# Mutating a minibinder against interleukin-19

The starting design is a helical minibinder of 72 residues, modelled against a patch of helix and loop on the cytokine interleukin-19.

Target sequence: SVDNHGLRRCLISTDMHHIEESFQEIKRAIQAKDTFPNVTILSTLETLQIIKPLDVCCVTKNLLAFYVDRVFKDHQEPNPKILRKISSIANSFLYMQKTLRQCQEQRQCHCRQEATNATRVIHDNYDQLEVHAAAIKSLGELDVFLAWINKNHEVMSSA

Starting binder sequence: NEELKKLAEQESPVFVKLAYNNFVNAVKAEMRAAAGGDEDADEEIDEFFENPAYEPEIMAGFYQYLKEMLAQ

This is the structural model for those sequences.
Amino acid sequence: SVDNHGLRRCLISTDMHHIEESFQEIKRAIQAKDTFPNVTILSTLETLQIIKPLDVCCVTKNLLAFYVDRVFKDHQEPNPKILRKISSIANSFLYMQKTLRQCQEQRQCHCRQEATNATRVIHDNYDQLEVHAAAIKSLGELDVFLAWINKNHEVMSSA
Amino acid sequence: NEELKKLAEQESPVFVKLAYNNFVNAVKAEMRAAAGGDEDADEEIDEFFENPAYEPEIMAGFYQYLKEMLAQ
């Protein structure tokens, strides 16, 4: 089914302002550790900012899983203050996954080939780097993903 | 020990899980280095952390790791 209004409202309870504030507190430290500034892990997401609304659910689901299953697990953070902020963001992502699953049970989340390919390219970009470099770089690109969510979903946002 | 376990309980569950991942990855890296790059050791190292018989030893190490991290 292609209910663009309903699918864009699946994350309306998400406090994006809190997530963005948490990332901003660690952004400089995380991005300073990026040794590959000319590479973009989320490259296809930037082009997906032009993409059709029916792909939004699939891309959101797949990228949340990418961060939860790969990025957060692979990143080794020795600073407990930074790790607490990362864990807050990770908890918010787990909540978004739960919310999206509940919304998906009421509506189909169709994964067209374009959306599947876009997320596959992201995983390929990640796989081309040493895992710790890939994880820190992907964390640094959270501003790209969060901006994309704000553009494509109705969320609790606007600071 | 119970003091170290209480310390872990003061943190969020997600924080503890991520810290645990850090600990496991760090110990695996040390074990792989000690094995001198022997690829057969990689599977044995992974199996060590998956074996319930070693859970008490692994958790004792984790609580000590957590104590040291939080003392920074």

The binder's second helix supplies most of the contacts. Its V14 lies against target S87 and N91, its F15 against target L83 and R84, and its L18 against target F72, L83, I86 and S87. Farther along, binder N22 and N25 meet Q76 in the target's loop, and N22 also forms a hydrogen bond with the backbone of target E77. Outside this helix, binder E11 makes a salt bridge with target R84, while binder M69, in the fourth helix, rests on target P80 and L83.

However believable they seem, all the structures and binding effects here are computed rather than measured. Each candidate is made from the reference, meaning the best design so far, and is compared with it. The starting design is the first reference.

## A19L

True or false: with A19L, the binder is predicted to bind less well than the reference.

Result: True, predicted binding is weaker, so alanine stays. In the second helix, binder A19 only grazes target L83, whereas leucine presses against it. Binder F15 gains contact with target S87 and binder Q72 with target P80, but binder M69 loses target L83. The larger side chain may be displacing a useful neighbour.

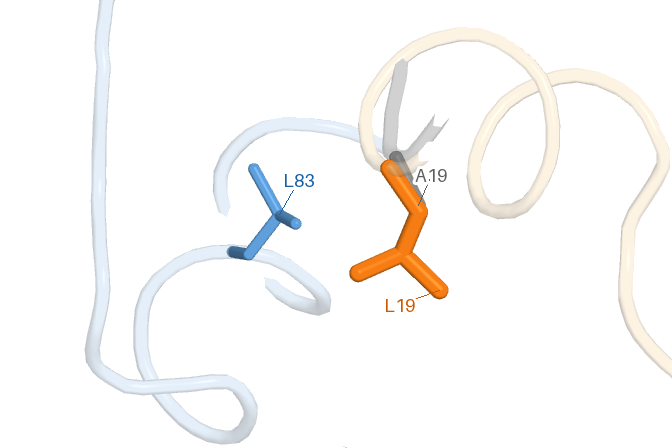
A19L beside target L83, with the old side chain in gray, the new one in orange and the target in blue. Here and below, any dashes link polar atoms that lie close in one sampled model; the text counts only contacts that most of the models share.

## N21K/N22L

Would you expect N21K/N22L to loosen the binder's modelled hold on the target?

Result: Yes, the predicted hold loosens greatly, and the pair is dropped. At binder position 21, lysine turns a glancing contact with target K73 into a fuller one, bringing like charges together. Binder L22 touches target H75, Q76 and L83, but its hydrocarbon side chain cannot keep the hydrogen bond to target E77. Either change could be responsible.

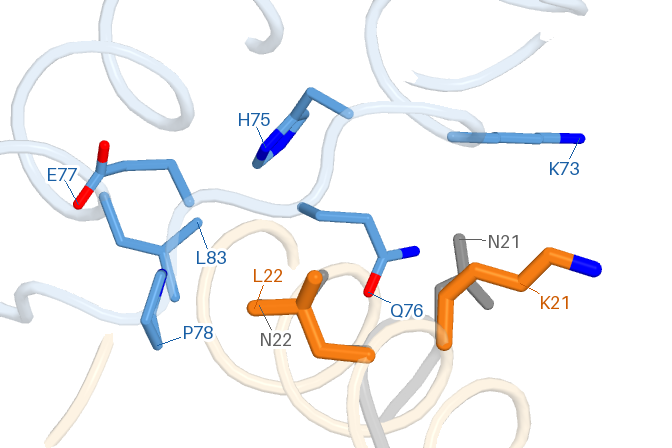
N21K/N22L with target K73, H75, Q76, E77, P78 and L83.

## F15P

What does F15P do to predicted affinity?

Result: It reduces predicted affinity sharply, and F15 is retained. The binder's ring lies against target L83 and R84, but the proline variant has no reliable pose from which to read new contacts. Proline removes the aromatic surface and lacks the backbone hydrogen that helices use for bonding, so it may disturb both interface and helix.

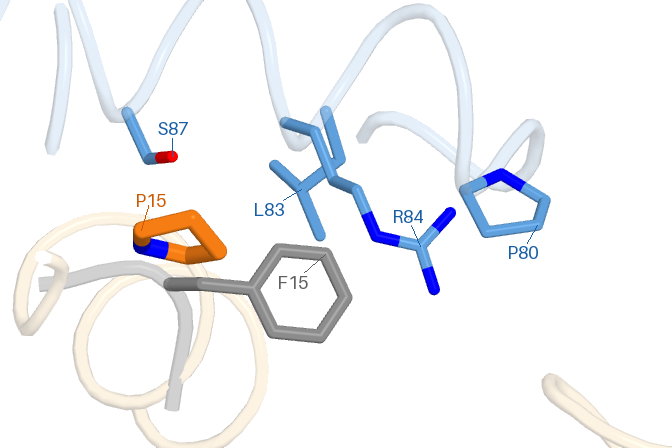
F15P laid onto the earlier design's pose, near target P80, L83, R84 and S87.

## F15I

Would F15I be a gain or a loss for predicted binding?

Result: A large predicted loss, so the reference stands. Isoleucine is hydrophobic too, yet this candidate cannot be placed on the target with confidence. Its shorter side chain, branched close to the backbone, probably cannot replace a broad ring across target L83 and R84.

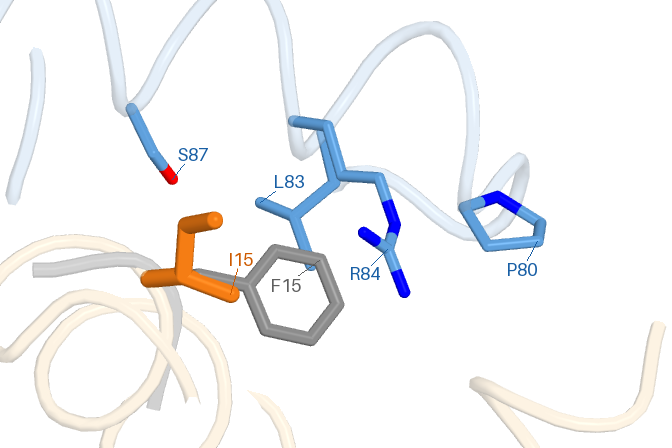
F15I with target P80, L83, R84 and S87.

## N22Q

Relative to the reference, would N22Q be expected to raise or lower binding?

Result: Raise it, according to the prediction, and N22Q enters the reference. Binder Q22 keeps the contact with target Q76 and the hydrogen bond to the target's E77 backbone, and now also nestles against E77. One extra methylene may let the same amide group meet this loop more comfortably.

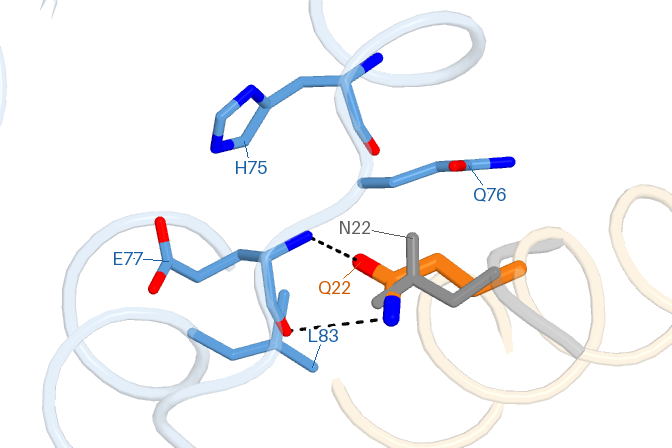
N22Q with target H75, Q76, E77 and L83.

## E11D

True or false: with E11D, predicted binding falls short of the reference.

Result: True, it is predicted to fall far short, and glutamate stays. From a binder loop, both E11 and D11 form a salt bridge with target R84, so the contacts do not explain the drop. Aspartate is one methylene shorter and may reach the arginine only with poorer geometry.

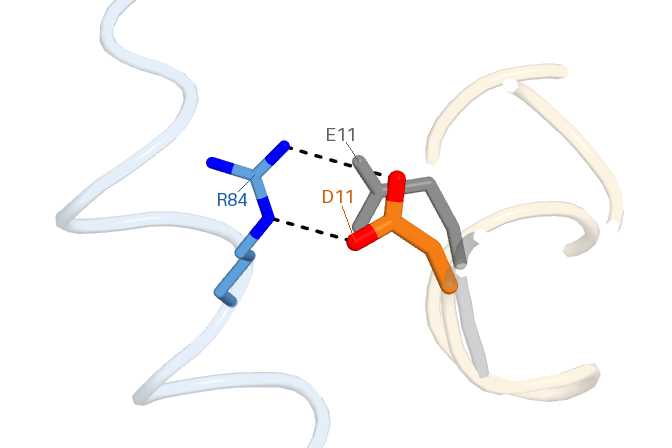
E11D beside target R84.

## M69F

Would you expect M69F to loosen the modelled hold?

Result: No, the predicted hold tightens, and M69F is carried forward with N22Q. Binder M69 touches target P80 and L83; phenylalanine keeps both and adds target P78. Aromatic rings often sit well against proline rings, which may explain why this patch suits it.

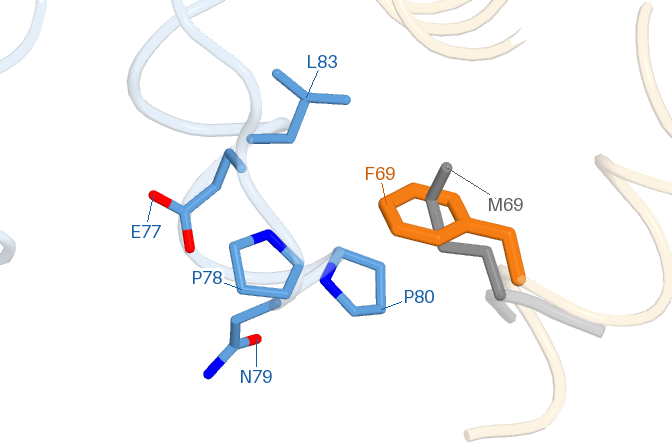
M69F with target E77, P78, N79, P80 and L83.

## F69I/L70V

What happens to predicted affinity with F69I/L70V?

Result: Predicted affinity drops steeply, and neither mutation is kept. Binder I69 retains target P80 but loses P78 and L83. Next door, binder L70 brushes target P80 and R84, while valine brushes only R84. Losing the ring is a likely cause, although the pair leaves each mutation's share unknown.

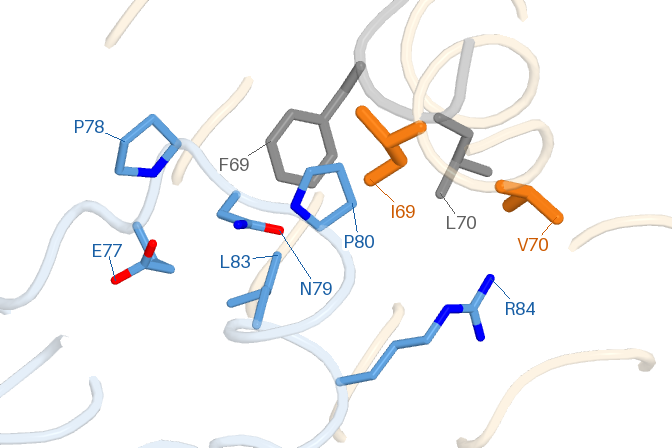
F69I/L70V with target P78, N79, P80, L83 and R84.

## A26E

Is A26E a gain or a loss for modelled binding?

Result: Neither; predicted binding is about the same, and the reference keeps alanine. Binder position 26, in the second helix, makes only a faint contact with target Q76 as either residue. The added charge seems to find no useful partner at this edge of the interface.

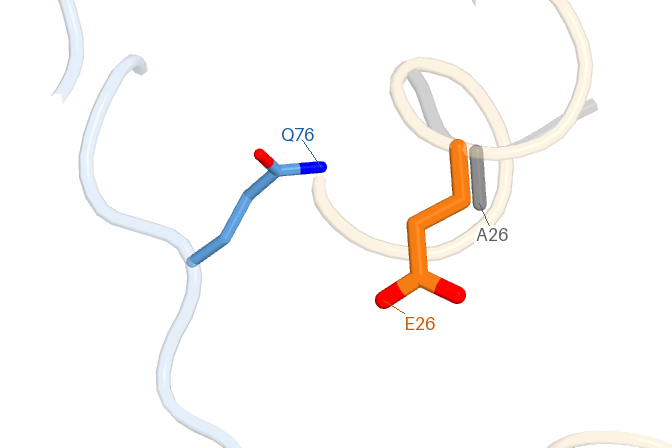
A26E beside target Q76.

## L18M

Compared with the reference, should L18M raise or lower predicted binding?

Result: Neither; binding is expected to stay much as it is, so L18 remains. In the current reference, binder L18 meets target F72, L83 and S87. Methionine keeps these and adds target I86. Both hydrophobic side chains appear to fit, and an extra contact need not bring a benefit.

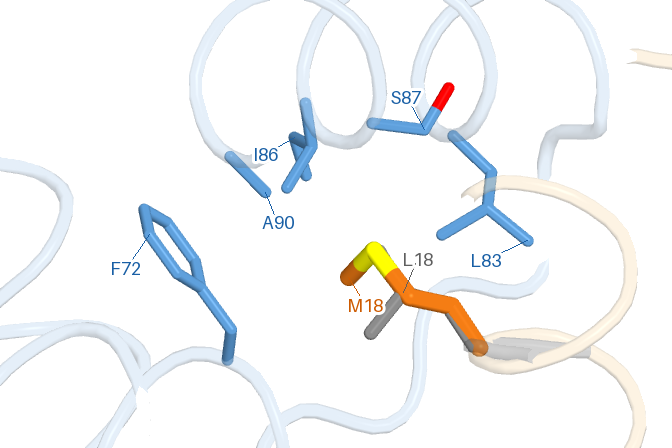
L18M with target F72, L83, I86, S87 and A90.

## Q22H

True or false: with Q22H, the binder no longer matches the reference in predicted binding.

Result: True, it is predicted to bind far less well, and Q22 stays. Histidine preserves the contacts with target Q76 and E77, including the backbone hydrogen bond, so these offer no explanation. Perhaps its rigid ring adapts to the target loop less readily than a flexible amide side chain.

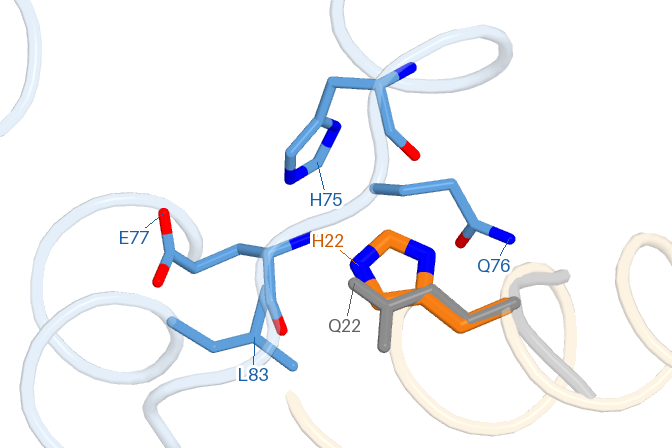
Q22H with target H75, Q76, E77 and L83.

## F15Y/A19F

Would you expect F15Y/A19F to weaken the binder's modelled grip?

Result: Yes, the predicted grip is much weaker, and both mutations are discarded. In the reference, binder F15 meets target L83, R84 and S87, and binder A19 skims L83. The candidate's placement is too uncertain to assign contacts. Adding a hydroxyl and a bulky ring one helical turn apart may crowd this area, but neither can be singled out.

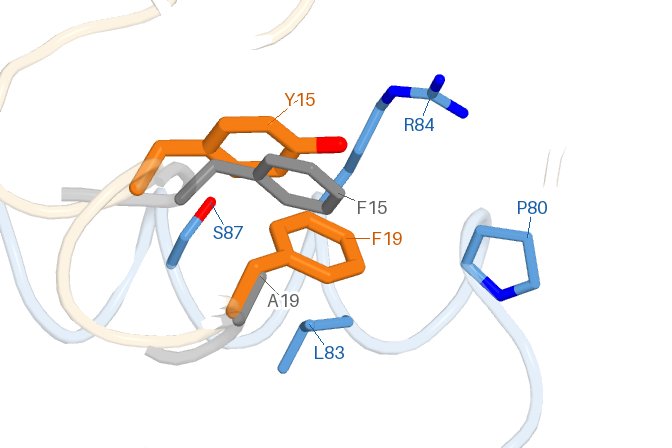
F15Y/A19F laid onto the earlier design's pose, near target P80, L83, R84 and S87.

## A19G

What does A19G do to computed affinity?

Result: It leaves computed affinity essentially alone, and A19 is retained. Glycine, like alanine, scarcely reaches target L83. Together with the leucine candidate, this suggests that binder position 19 does best by staying small, with little need for its methyl group.

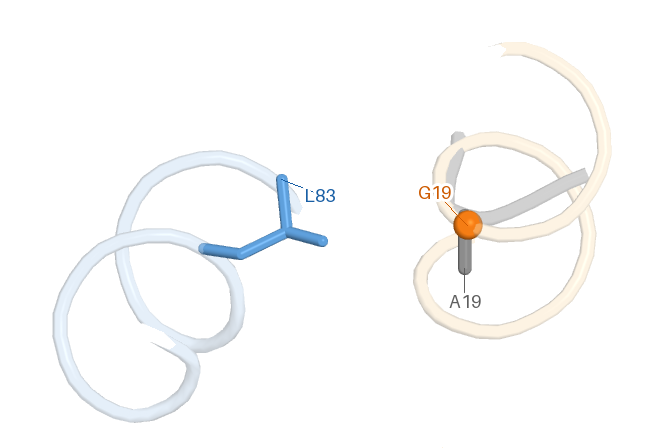
A19G beside target L83.

## D40G/E68A

Would D40G/E68A be a gain or a loss for predicted binding?

Result: A predicted gain, and both mutations join the reference. Binder positions 40, in the third helix, and 68, in the fourth, have no consistent target contact before or after. Binder F69, however, gains contact with target N79. Removing two negative charges might alter the electrostatics or let the helices settle differently, but the cause is uncertain and the credit belongs to the pair.

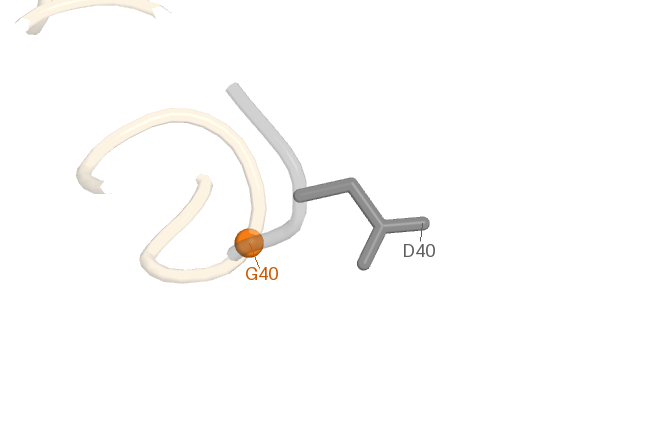
D40G, with no target residue close enough to be drawn.

## F15L

Relative to the reference, would F15L be expected to raise or lower binding?

Result: Lower it, the prediction says, so phenylalanine stays. Binder L15 still meets target L83 and R84 but loses the ring's contact with target S87. Leucine seems to fill enough of the space to preserve the pose while covering it less fully.

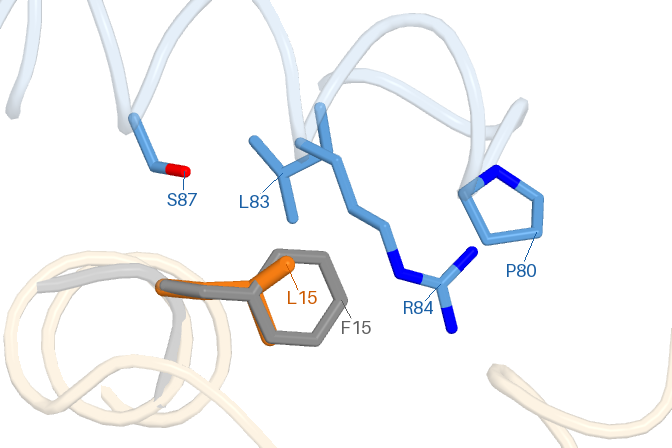
F15L with target P80, L83, R84 and S87.

## V14A

True or false: with V14A, the binder is expected to bind less well than the reference.

Result: True, and the predicted loss is large, so valine remains. Binder V14 spans target S87 and N91, whereas alanine reaches only S87. The reference's contact between binder Q72 and target P80 also disappears. Valine's two methyl groups may help seat the binder along the target helix, even against polar residues.

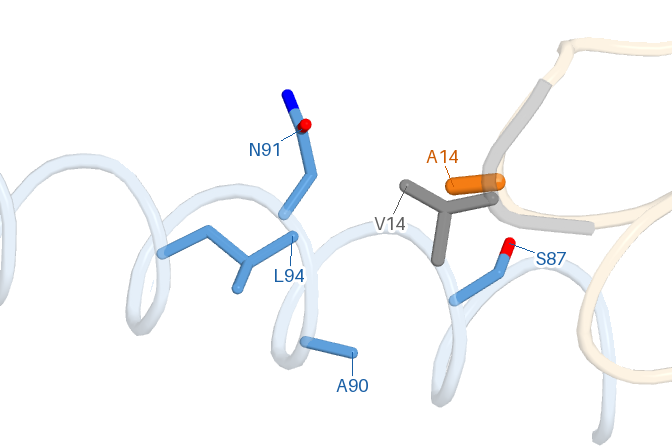
V14A with target S87, A90, N91 and L94.

## F15N/Q72M

Would you expect F15N/Q72M to loosen the computed hold?

Result: Yes, the computed hold is far looser, and the pair is set aside. In the reference, binder F15 covers target L83, R84 and S87, and the binder's terminal Q72 touches target P80. No dependable pose emerges for the candidate. Trading the ring for a small polar amide is the likelier cause, given the other F15 variants, but Q72M is not tested alone.

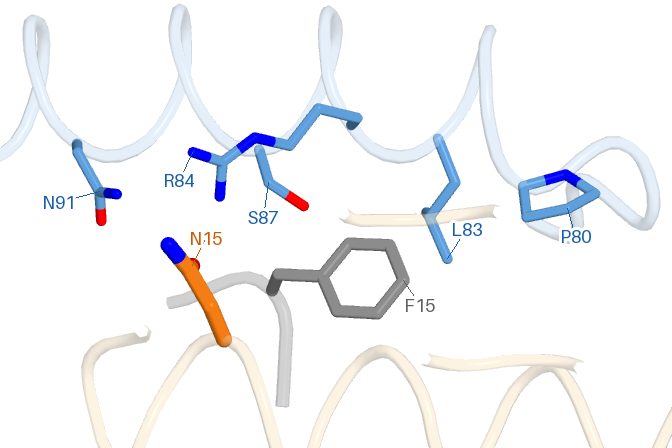
F15N with target P80, L83, R84, S87 and N91.

## L70I

How does L70I affect predicted affinity?

Result: Predicted affinity is about unchanged, and L70 stays. Binder L70 lightly touches target P80 and R84, and isoleucine keeps only the light touch on R84. This position seems peripheral enough to accept a similar hydrophobic side chain.

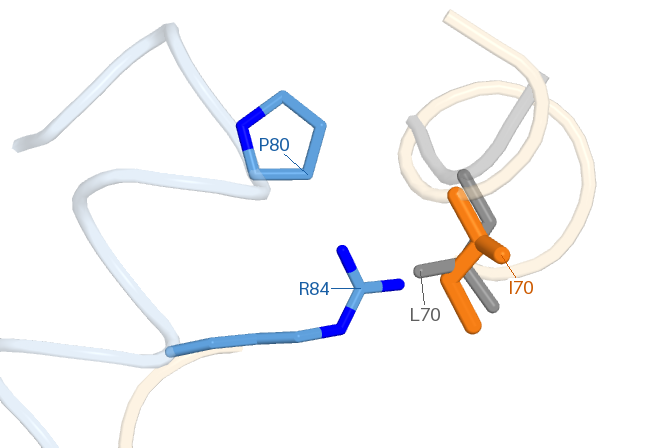
L70I with target P80 and R84.

## The final design and what interleukin-19 favors

The best design carries N22Q/D40G/E68A/M69F. It is predicted to bind far better than the starting design, and its interface is modelled with confidence.

Final binder sequence: NEELKKLAEQESPVFVKLAYNQFVNAVKAEMRAAAGGDEGADEEIDEFFENPAYEPEIMAGFYQYLKAFLAQ

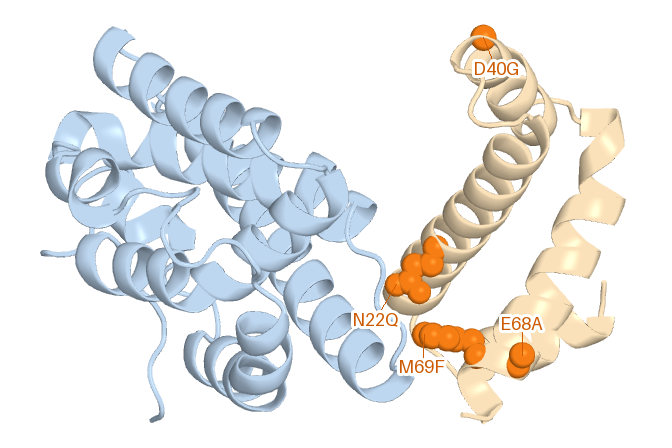
The final complex, with the target in pale blue, the binder in pale orange and the side chains that differ from the start as orange spheres.

Along the target helix, the predictions favor a closely fitted hydrophobic face. The binder does best with valine at 14 against target S87 and N91, phenylalanine at 15 across target L83, R84 and S87, and leucine or methionine at 18 against target F72, L83 and S87. Glutamate at binder position 11 is preferred to aspartate for the salt bridge with target R84.

At the target loop, the predictions favor glutamine at binder position 22, hydrogen bonded to the target's E77 backbone, and phenylalanine at binder position 69, spread over target P78, N79, P80 and nearby L83. They also favor the binder pair D40G/E68A, while A19G, A26E and L70I make little difference.

The predictions argue against replacing binder F15, shortening E11 or V14, adding bulk at 19 or placing histidine at 22, and against the pairs N21K/N22L and F69I/L70V. On this modelled surface, keeping a residue's charge, hydrophobicity or hydrogen bond is often insufficient, because its length and shape appear to matter too.